# Designing a nanobody against a DUF3019 protein

The target is a DUF3019 domain-containing protein from Psychrosphaera.

Target sequence: MQFTFNHAVNRLILGKLSLLLTIFTMSPANAANETLTITPDQCVALTQGQRCYVDATLTWTSPTVGNYCLYSSQQVKPLTCWQLKNSGQFSREFADDKNIIFTLKIENEAAEIATQQLKITWVHQKRGQPRMWWRIF

Starting nanobody, numbered sequentially along the chain: QVQLQESGGGLVQAGGSLRLSCAASGIDLSGFKAAWYRQTPGKQRERIAIIDPAGNTSYVDSVKGRFTISRDDAKNTMYLQMNSLIPEDTAVYYCNLNVELLRVQVQFWGRGTQVTVSS

Predicted starting complex, target first:
């Protein structure tokens, strides 16, 4: 039967070595970038050309507090804007028969700082061959 | 194969009531978000009532207080109770089932049932 004191001493030495190794494995901090995500990111209809209706949530982050607006390819006006924020969330039912592009912009600026899409796909073409995603079902 | 079948539509006078049914086969309704939509000619479908797997419900303002969505898990059937009907409720009513798998949503529709509210 081994004494617990010997195990405790060895674990303290190993713990200090693990702490040092953790310090050595720290990567340089990456410059944070704006992010834009959508969940779900795909809406599947049964037939090509059918509108697909989905509740989707867009989530964005930025390293900089500022004024941001979220846009979709479906309309000219922004979906919503945030003032003095570095993150935000927007949920709505979206419906389309083609992909919807979402864009995050700084308010009053034309530059797109992040983009994301909601993919609209289908199981069967109106005419022709089934699509590859049908392998899920 | 997943199938949704609506029934209970028809002609009713204003102020009347109808109960729509949506029977499902090939999938259990209780596991997924289900909804009623309606559509008038020349307009997009409008989602009017939702029931989630937990049984929580929500409605658009135009039907709130008049319509009630419910689900009978034993019959695998969803309902829409429609009271105090007005001519503006005239539409094709569709049931809808949303199957969410990770980042993908797959949707299923019934054929629709006509509701006509005469003044």
């Amino acid at each position: 039967m081994q004494f617990t004191f010997n195990h405790a001493v060895n674990r303290l030495i190993l713990g200090k070595l693990s702490l040092l190794l953790t310090i050595f494995t720290m990567s340089p901090a990456n410059a944070a970038n704006e992010t834009l995500t959508i969940t779900p990111d795909q809406c599947v209809a049964l037939t090509q050309g059918q509108r697909c209706y989905v509740d989707a949530t867009l989530t964005w982050t930025s390293p900089t507090v500022g004024n941001y607006c979220l846009y979709s390819s479906q309309q000219v006006k922004p979906l919503t804007c945030w003032q003095l924020k570095n993150s935000g969330q927007f949920s709505r039912e979206f419906a389309d028969d083609k992909n919807i592009i979402f864009t995050l912009k700084i308010e009053n600026e034309a530059a797109e700082i992040a983009t994301q899409q909601l993919k609209i796909t289908w199981v069967h073409q109106k005419r022709g061959q089934p699509r590859m995603w049908w392998r899920i079902f | 194969q997943v199938q949704l079948q609506e029934s209970g539509g028809g002609l009713v006078q204003a102020g009347g009531s109808l109960r729509l049914s949506c029977a499902a086969s090939g999938i259990d309704l209780s596991g997924f978000k289900a909804a009623w939509y309606r559509q008038t000619p020349g307009k997009q479908r409008e989602r009017i009532a939702i029931i989630d797997p937990a049984g929580n419900t929500s409605y658009v303002d135009s039907v709130k207080g008049r319509f009630t969505i419910s689900r009978d898990d034993a019959k695998n059937t969803m309902y829409l109770q429609m009271n105090s009907l007005i001519p503006e409720d005239t539409a094709v009513y569709y049931c809808n089932l949303n199957v969410e798998l990770l980042r993908v949503q797959v949707q299923f529709w019934g054929r629709g049932t006509q509701v006509t509210v005469s003044s």

Every structure and effect described here comes from computer predictions of the interface, and none has been measured.

## CDR3 along the target's Asp41 and Gln42

The first design makes the swap V104S in the binder's CDR3, where Val104 rests against the target's Gln42. Predicted affinity decreases sharply. Serine still reaches Gln42, but the nanobody settles in a different position, suggesting that valine's branched, strand-favoring side chain helps hold the loop in place.

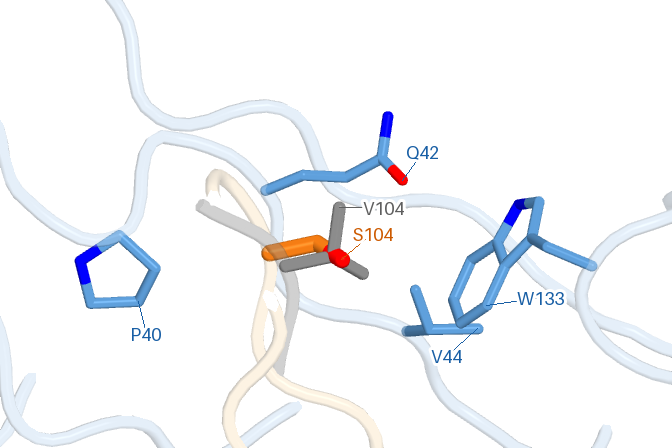
V104S, with the old side chain in gray, the new one in orange and the target's Pro40, Gln42, Val44 and Trp133 in blue. Throughout, dashed lines are the polar contacts of just the one model drawn; the text counts only contacts that most of the models share.

L101I changes a CDR3 leucine that has no consistent contact with the target. The swap is predicted to be tolerated, but is not kept. Isoleucine makes no lasting contact either, and a packing contact between the binder's Arg47 and the target's Glu93 disappears without apparent cost.

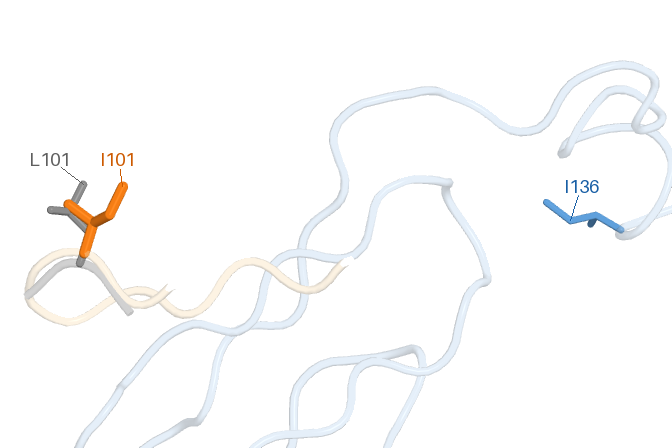
L101I and the target's Ile136.

Next comes R103L. The binder's Arg103 lies against the target's Asp41, forms a salt bridge with it, and makes backbone-to-backbone hydrogen bonds with Asp41 and Gln42. This design is a poorer predicted binder. Leucine preserves the packing and backbone bonds, and the binder's Gln107 gains contact with the target's Tyr53, so the missing salt bridge is the likely cost.

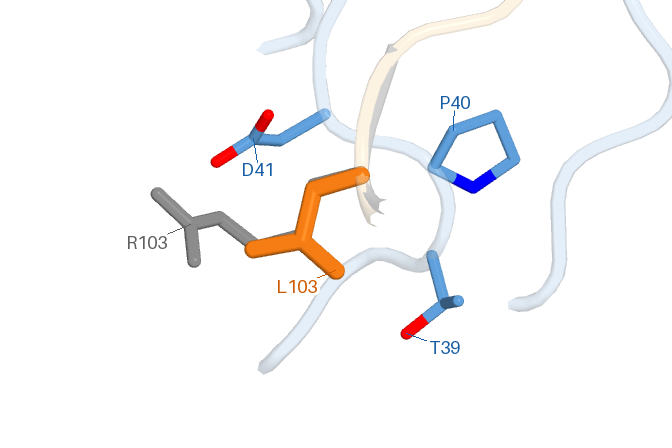
R103L beside the target's Thr39, Pro40 and Asp41.

## The target's acidic residues and Pro40

In CDR1, K33G removes a lysine that forms a salt bridge with the target's Asp55. Predicted affinity decreases. Glycine has no side chain to reach across, and losing the charge pair probably explains the drop.

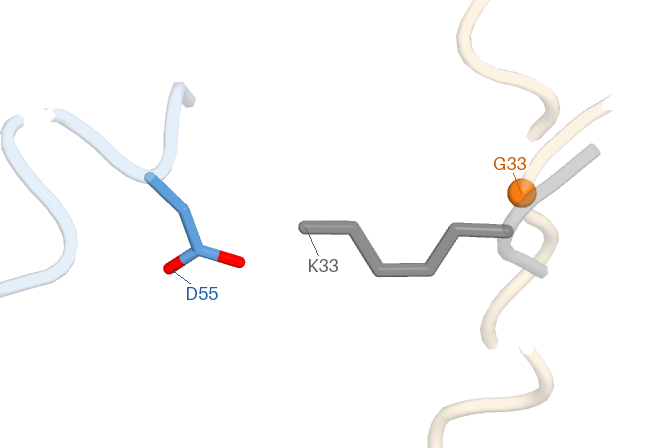
K33G opposite the target's Asp55.

R103G takes away the arginine side chain paired with the target's Asp41. The swap is predicted to be damaging. Glycine only grazes the target's Pro40, Asp41 and Gln42, and even the backbone bonds fade, perhaps because the loop becomes more flexible.

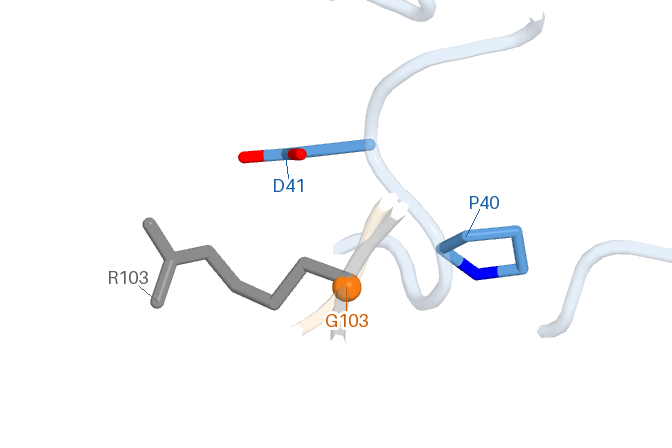
R103G with the target's Pro40 and Asp41.

E100V replaces a CDR3 glutamate that just brushes the target's Pro40. Predicted affinity increases, and this becomes the working design. Valine forms no stable contact here, so the contacts do not explain the gain. Removing a negative charge from the vicinity of the target's Asp41 may help.

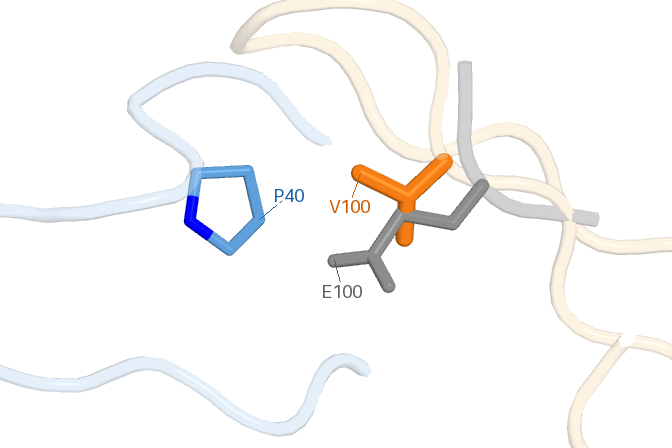
E100V near the target's Pro40.

The next design combines K33R, at the salt bridge to the target's Asp55, with V104S, at the contact with its Gln42. It is a much poorer predicted binder, and the nanobody can no longer be placed reliably on the target. V104S was very costly alone and could account for this, leaving the effect of arginine at 33 unknown.

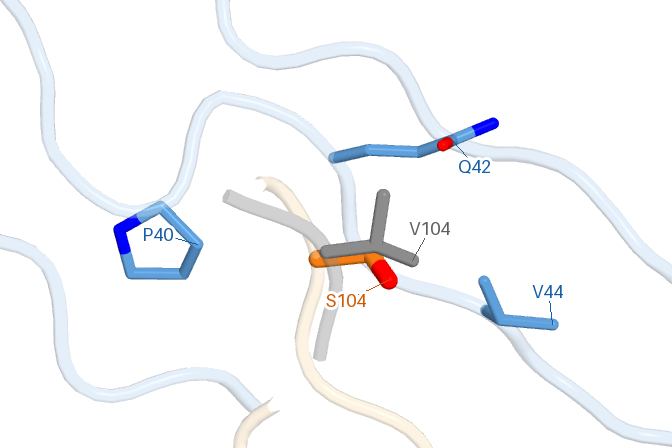
The V104S swap of this pair, with the target's Pro40, Gln42 and Val44.

## CDR3 and the target's strands around Val44 and Tyr53

F108W enlarges a CDR3 aromatic residue that touched the target's Leu46 at the start but has no regular partner in the working design. The swap is predicted to be advantageous and is carried forward with E100V. Tryptophan finds no regular partner either, but the binder's Val100 now rests on the target's Pro40. The benefit may be indirect, through how the loop sits.

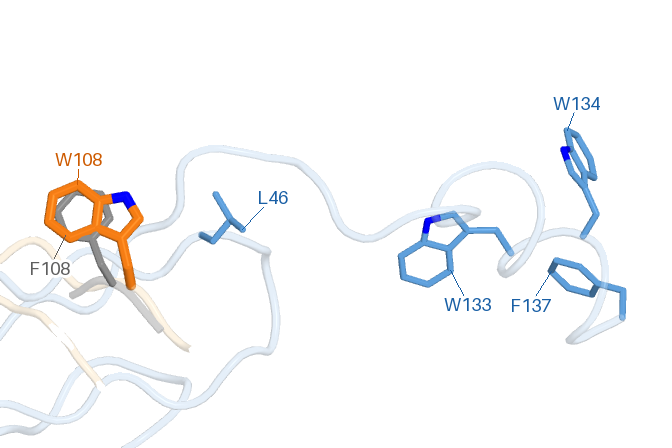
F108W with the target's Leu46, Trp133, Trp134 and Phe137.

R103K and Q107G arrive together. Besides its earlier contacts, the binder's Arg103 now hydrogen-bonds to the target's Thr39 and the backbone of Ile38. The binder's Gln107 lies against the target's Cys52 and bonds to the backbone of Arg51 and Tyr53.

Predicted affinity is essentially unchanged, and neither swap is kept. Lysine loses the bonds to Ile38 and Thr39 but retains the Asp41 salt bridge, packing and backbone pairing. Glycine merely skims the target's Val44 and Leu46. Positive charge seems to be what counts at 103, while Gln107's side chain looks dispensable, though the two effects could offset each other.

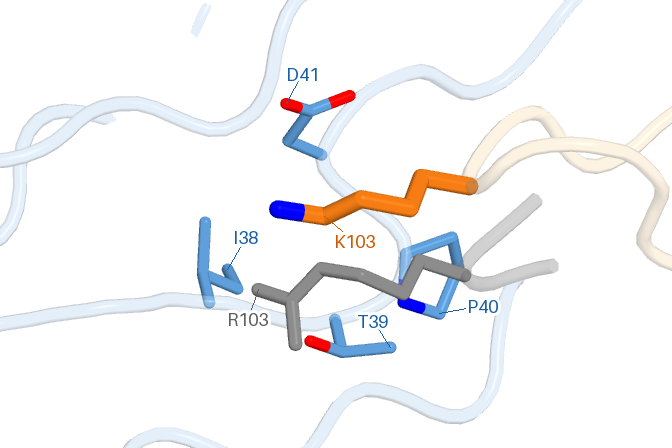
The R103K swap of this pair, with the target's Ile38, Thr39, Pro40 and Asp41.

Another design pairs Q105E with V106A. The binder's Gln105 pairs its backbone with the target's Gln42 and Val44 and touches Val54, while Val106 sits against the target's Val44. Predicted affinity decreases. Glutamate keeps those contacts and adds the target's Cys43, but alanine hardly reaches Val44. Lost hydrophobic contact, a new negative charge near the target's Asp55, or both could be responsible.

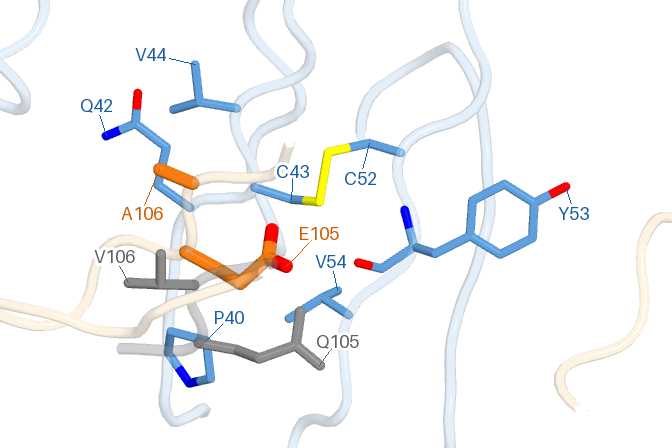
Q105E and V106A with the target's Gln42, Cys43, Val44, Tyr53 and Val54.

V106F and Q107E change the binder's valine against the target's Val44 and its glutamine against Cys52. The result is a better predicted binder, and both swaps join the working design. Phenylalanine stays on Val44 and may bury more hydrophobic surface. Glutamate keeps the Cys52 contact and the bond to the Tyr53 backbone, but loses the bond to the Arg51 backbone. Its charge may suit that nearby target arginine, although no salt bridge appears. Neither swap is tried alone, so the credit cannot be divided.

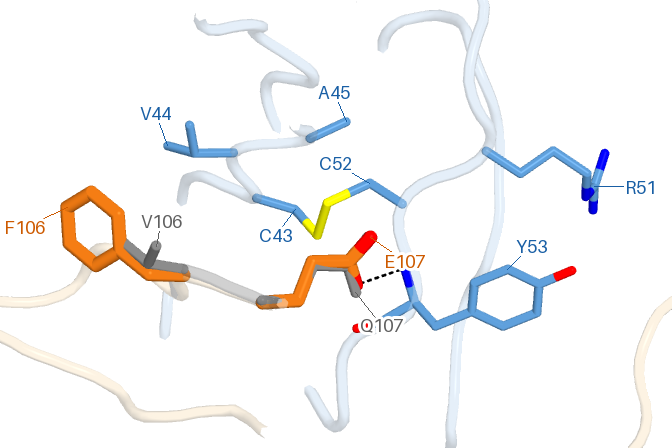
V106F and Q107E with the target's Val44, Arg51, Cys52 and Tyr53.

R103I and F106L then replace the binder's partners for the target's Asp41 and Val44. Together they are predicted to be damaging. Leucine still touches Val44, and isoleucine keeps the backbone pairing, but the salt bridge and the bonds to the target's Ile38 and Thr39 are gone. The binder's Gln105 also loses contact with the target's Cys43. This fits the other uncharged replacements at 103, though the smaller residue at 106 may contribute.

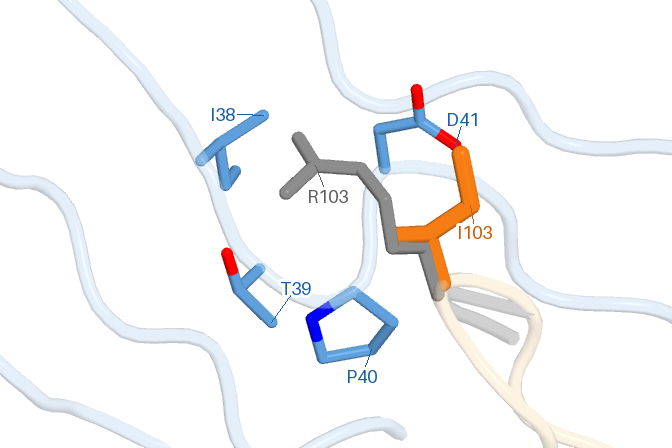
The R103I swap of this pair, with the target's Ile38, Thr39, Pro40 and Asp41.

Q105N shortens the binder's glutamine by one carbon. In the working design, Gln105 pairs with the backbone of the target's Gln42 and Val44, touches Cys43 and Val54, and bonds to the Tyr53 backbone. The swap is predicted to be neutral and is not adopted. Asparagine reproduces all these contacts, so either amide appears to fit.

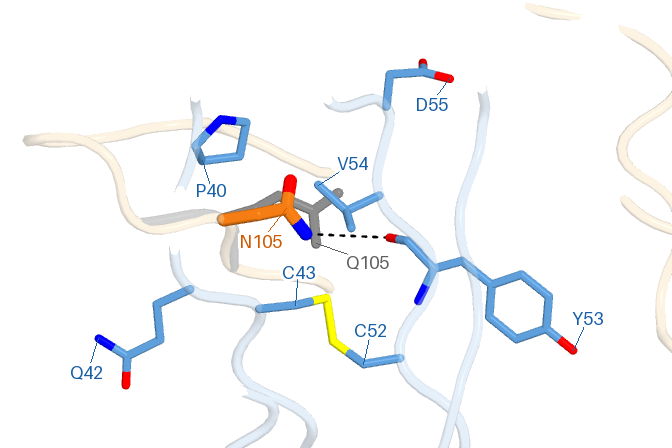
Q105N among the target's Gln42, Cys43, Tyr53 and Val54.

## The ends of CDR3 and neighboring CDR1

N98K places a lysine early in CDR3, where Asn98 does not consistently reach the target. Predicted affinity holds steady, and the working design keeps asparagine. Lysine lies against the target's Tyr53 and bonds to its backbone. The binder's Glu107 also gains contact with Tyr53, while Gln105 trades its contact with the target's Cys43 for a bond to the Asp55 backbone. The added contacts bring no clear net gain.

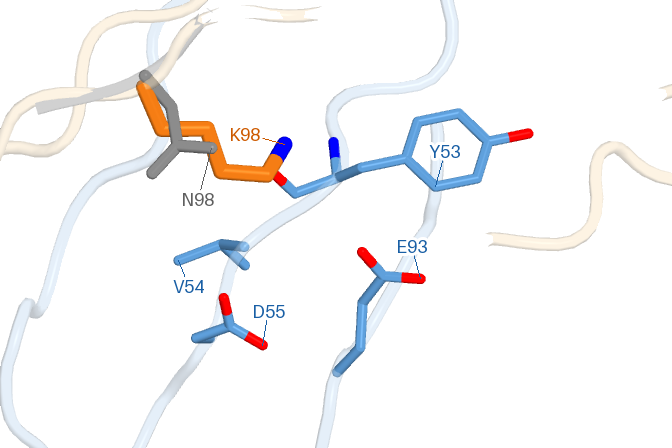
N98K with the target's Tyr53, Val54, Asp55 and Glu93.

The following design combines N98K with W108F, changing two binder residues that lack lasting target contacts. The pair is predicted to be tolerated, and is not carried forward. Lys98 again bonds to the target's Tyr53 backbone, Glu107 touches Tyr53, and Phe108 has no stable partner. The binder's Val100 and Gln105 let go of the target's Pro40 and Cys43, respectively, so gains and losses may balance.

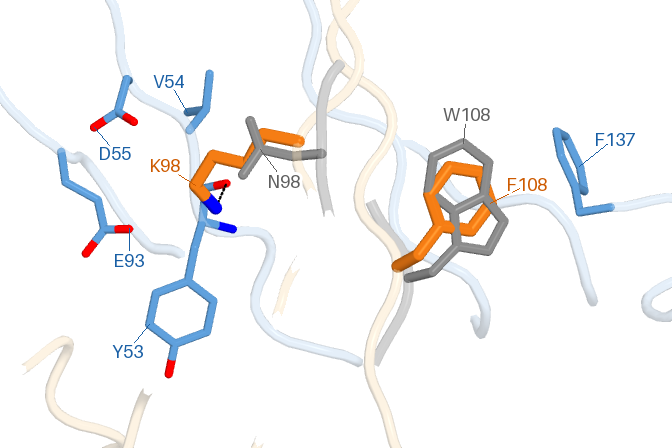
N98K and W108F with the target's Tyr53, Val54, Asp55, Glu93 and Phe137.

W108F alone exchanges the partnerless tryptophan for the original phenylalanine. Predicted affinity decreases. Phenylalanine still makes no consistent contact, and the same Pro40 and Cys43 contacts are lost, although the binder's Glu107 gains a backbone bond with the target's Val44. This supports an indirect role for tryptophan and suggests that Lys98 compensated for its absence in the previous design.

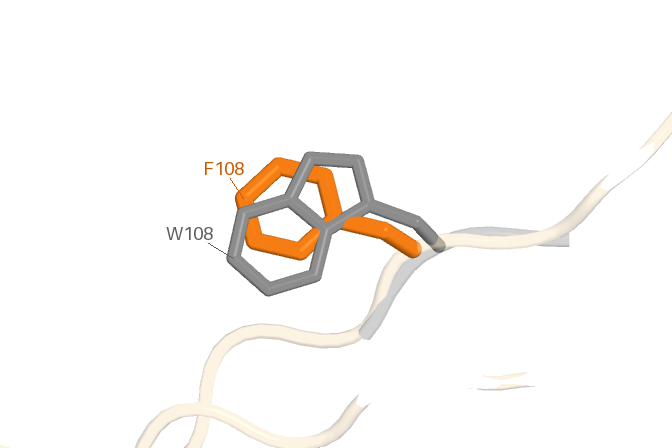
W108F, with no target residue close enough to be drawn.

K33G returns, again removing the binder's salt bridge to the target's Asp55, this time from the current working design. It is predicted to be severely damaging. No dependable binding arrangement emerges, so the changes in CDR3 apparently cannot substitute for this lysine.

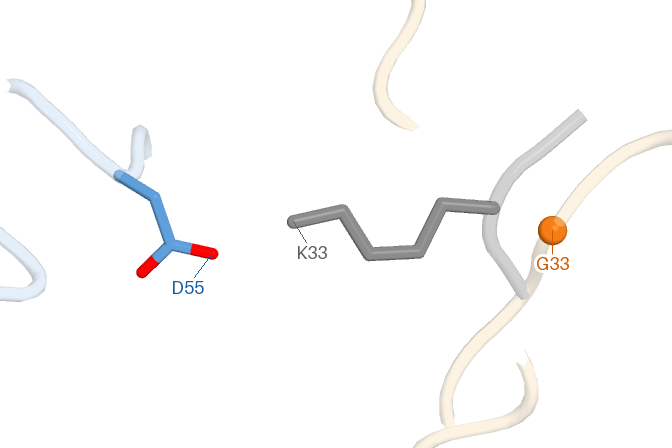
K33G laid onto the working design's pose, opposite the target's Asp55.

## The whole interface

The best design overall carries E100V, V106F, Q107E and F108W. It is a far better predicted binder than the starting nanobody, and its interface is modelled with confidence.

Final sequence: QVQLQESGGGLVQAGGSLRLSCAASGIDLSGFKAAWYRQTPGKQRERIAIIDPAGNTSYVDSVKGRFTISRDDAKNTMYLQMNSLIPEDTAVYYCNLNVVLLRVQFEWWGRGTQVTVSS

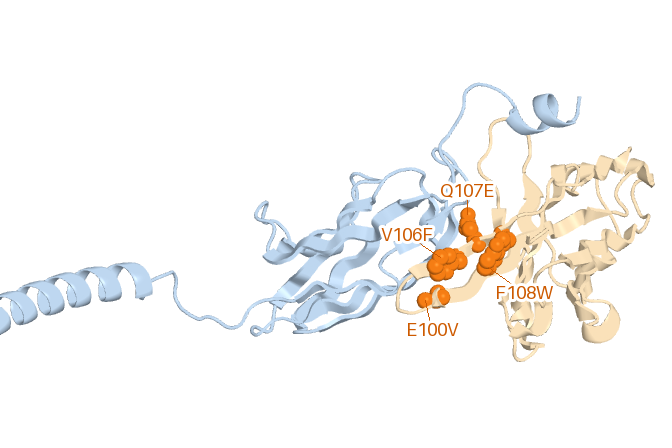
The final complex, with the target in pale blue, the binder in pale orange and the side chains that differ from the start as orange spheres.

The predictions favor a CDR3 that pairs its backbone with the target's Asp41, Gln42 and Val44, supported by two positive charges: lysine at binder position 33 for Asp55, and arginine, or possibly lysine, at 103 for Asp41. Along the loop, they favor valine at 104 against Gln42, glutamine or asparagine at 105, and phenylalanine at 106 against Val44 together with glutamate at 107 against Cys52. Valine at 100 and tryptophan at 108 are also preferred, perhaps for indirect reasons.

The framework supplies the rest of the modelled interface, though no swap tests it. The binder's Tyr37, Arg45 and Trp109 surround the target's Tyr53, Tyr37 bonds to Glu93, Arg47 forms salt bridges with Asp55 and Glu93, and the binder's Gln44 bonds to the target's Arg51.

The predictions argue against glycine at 33, uncharged residues at 103, serine at 104, and glutamate at 105 combined with alanine at 106. They also disfavor restoring glutamate at 100, or phenylalanine at 108 without a compensating change.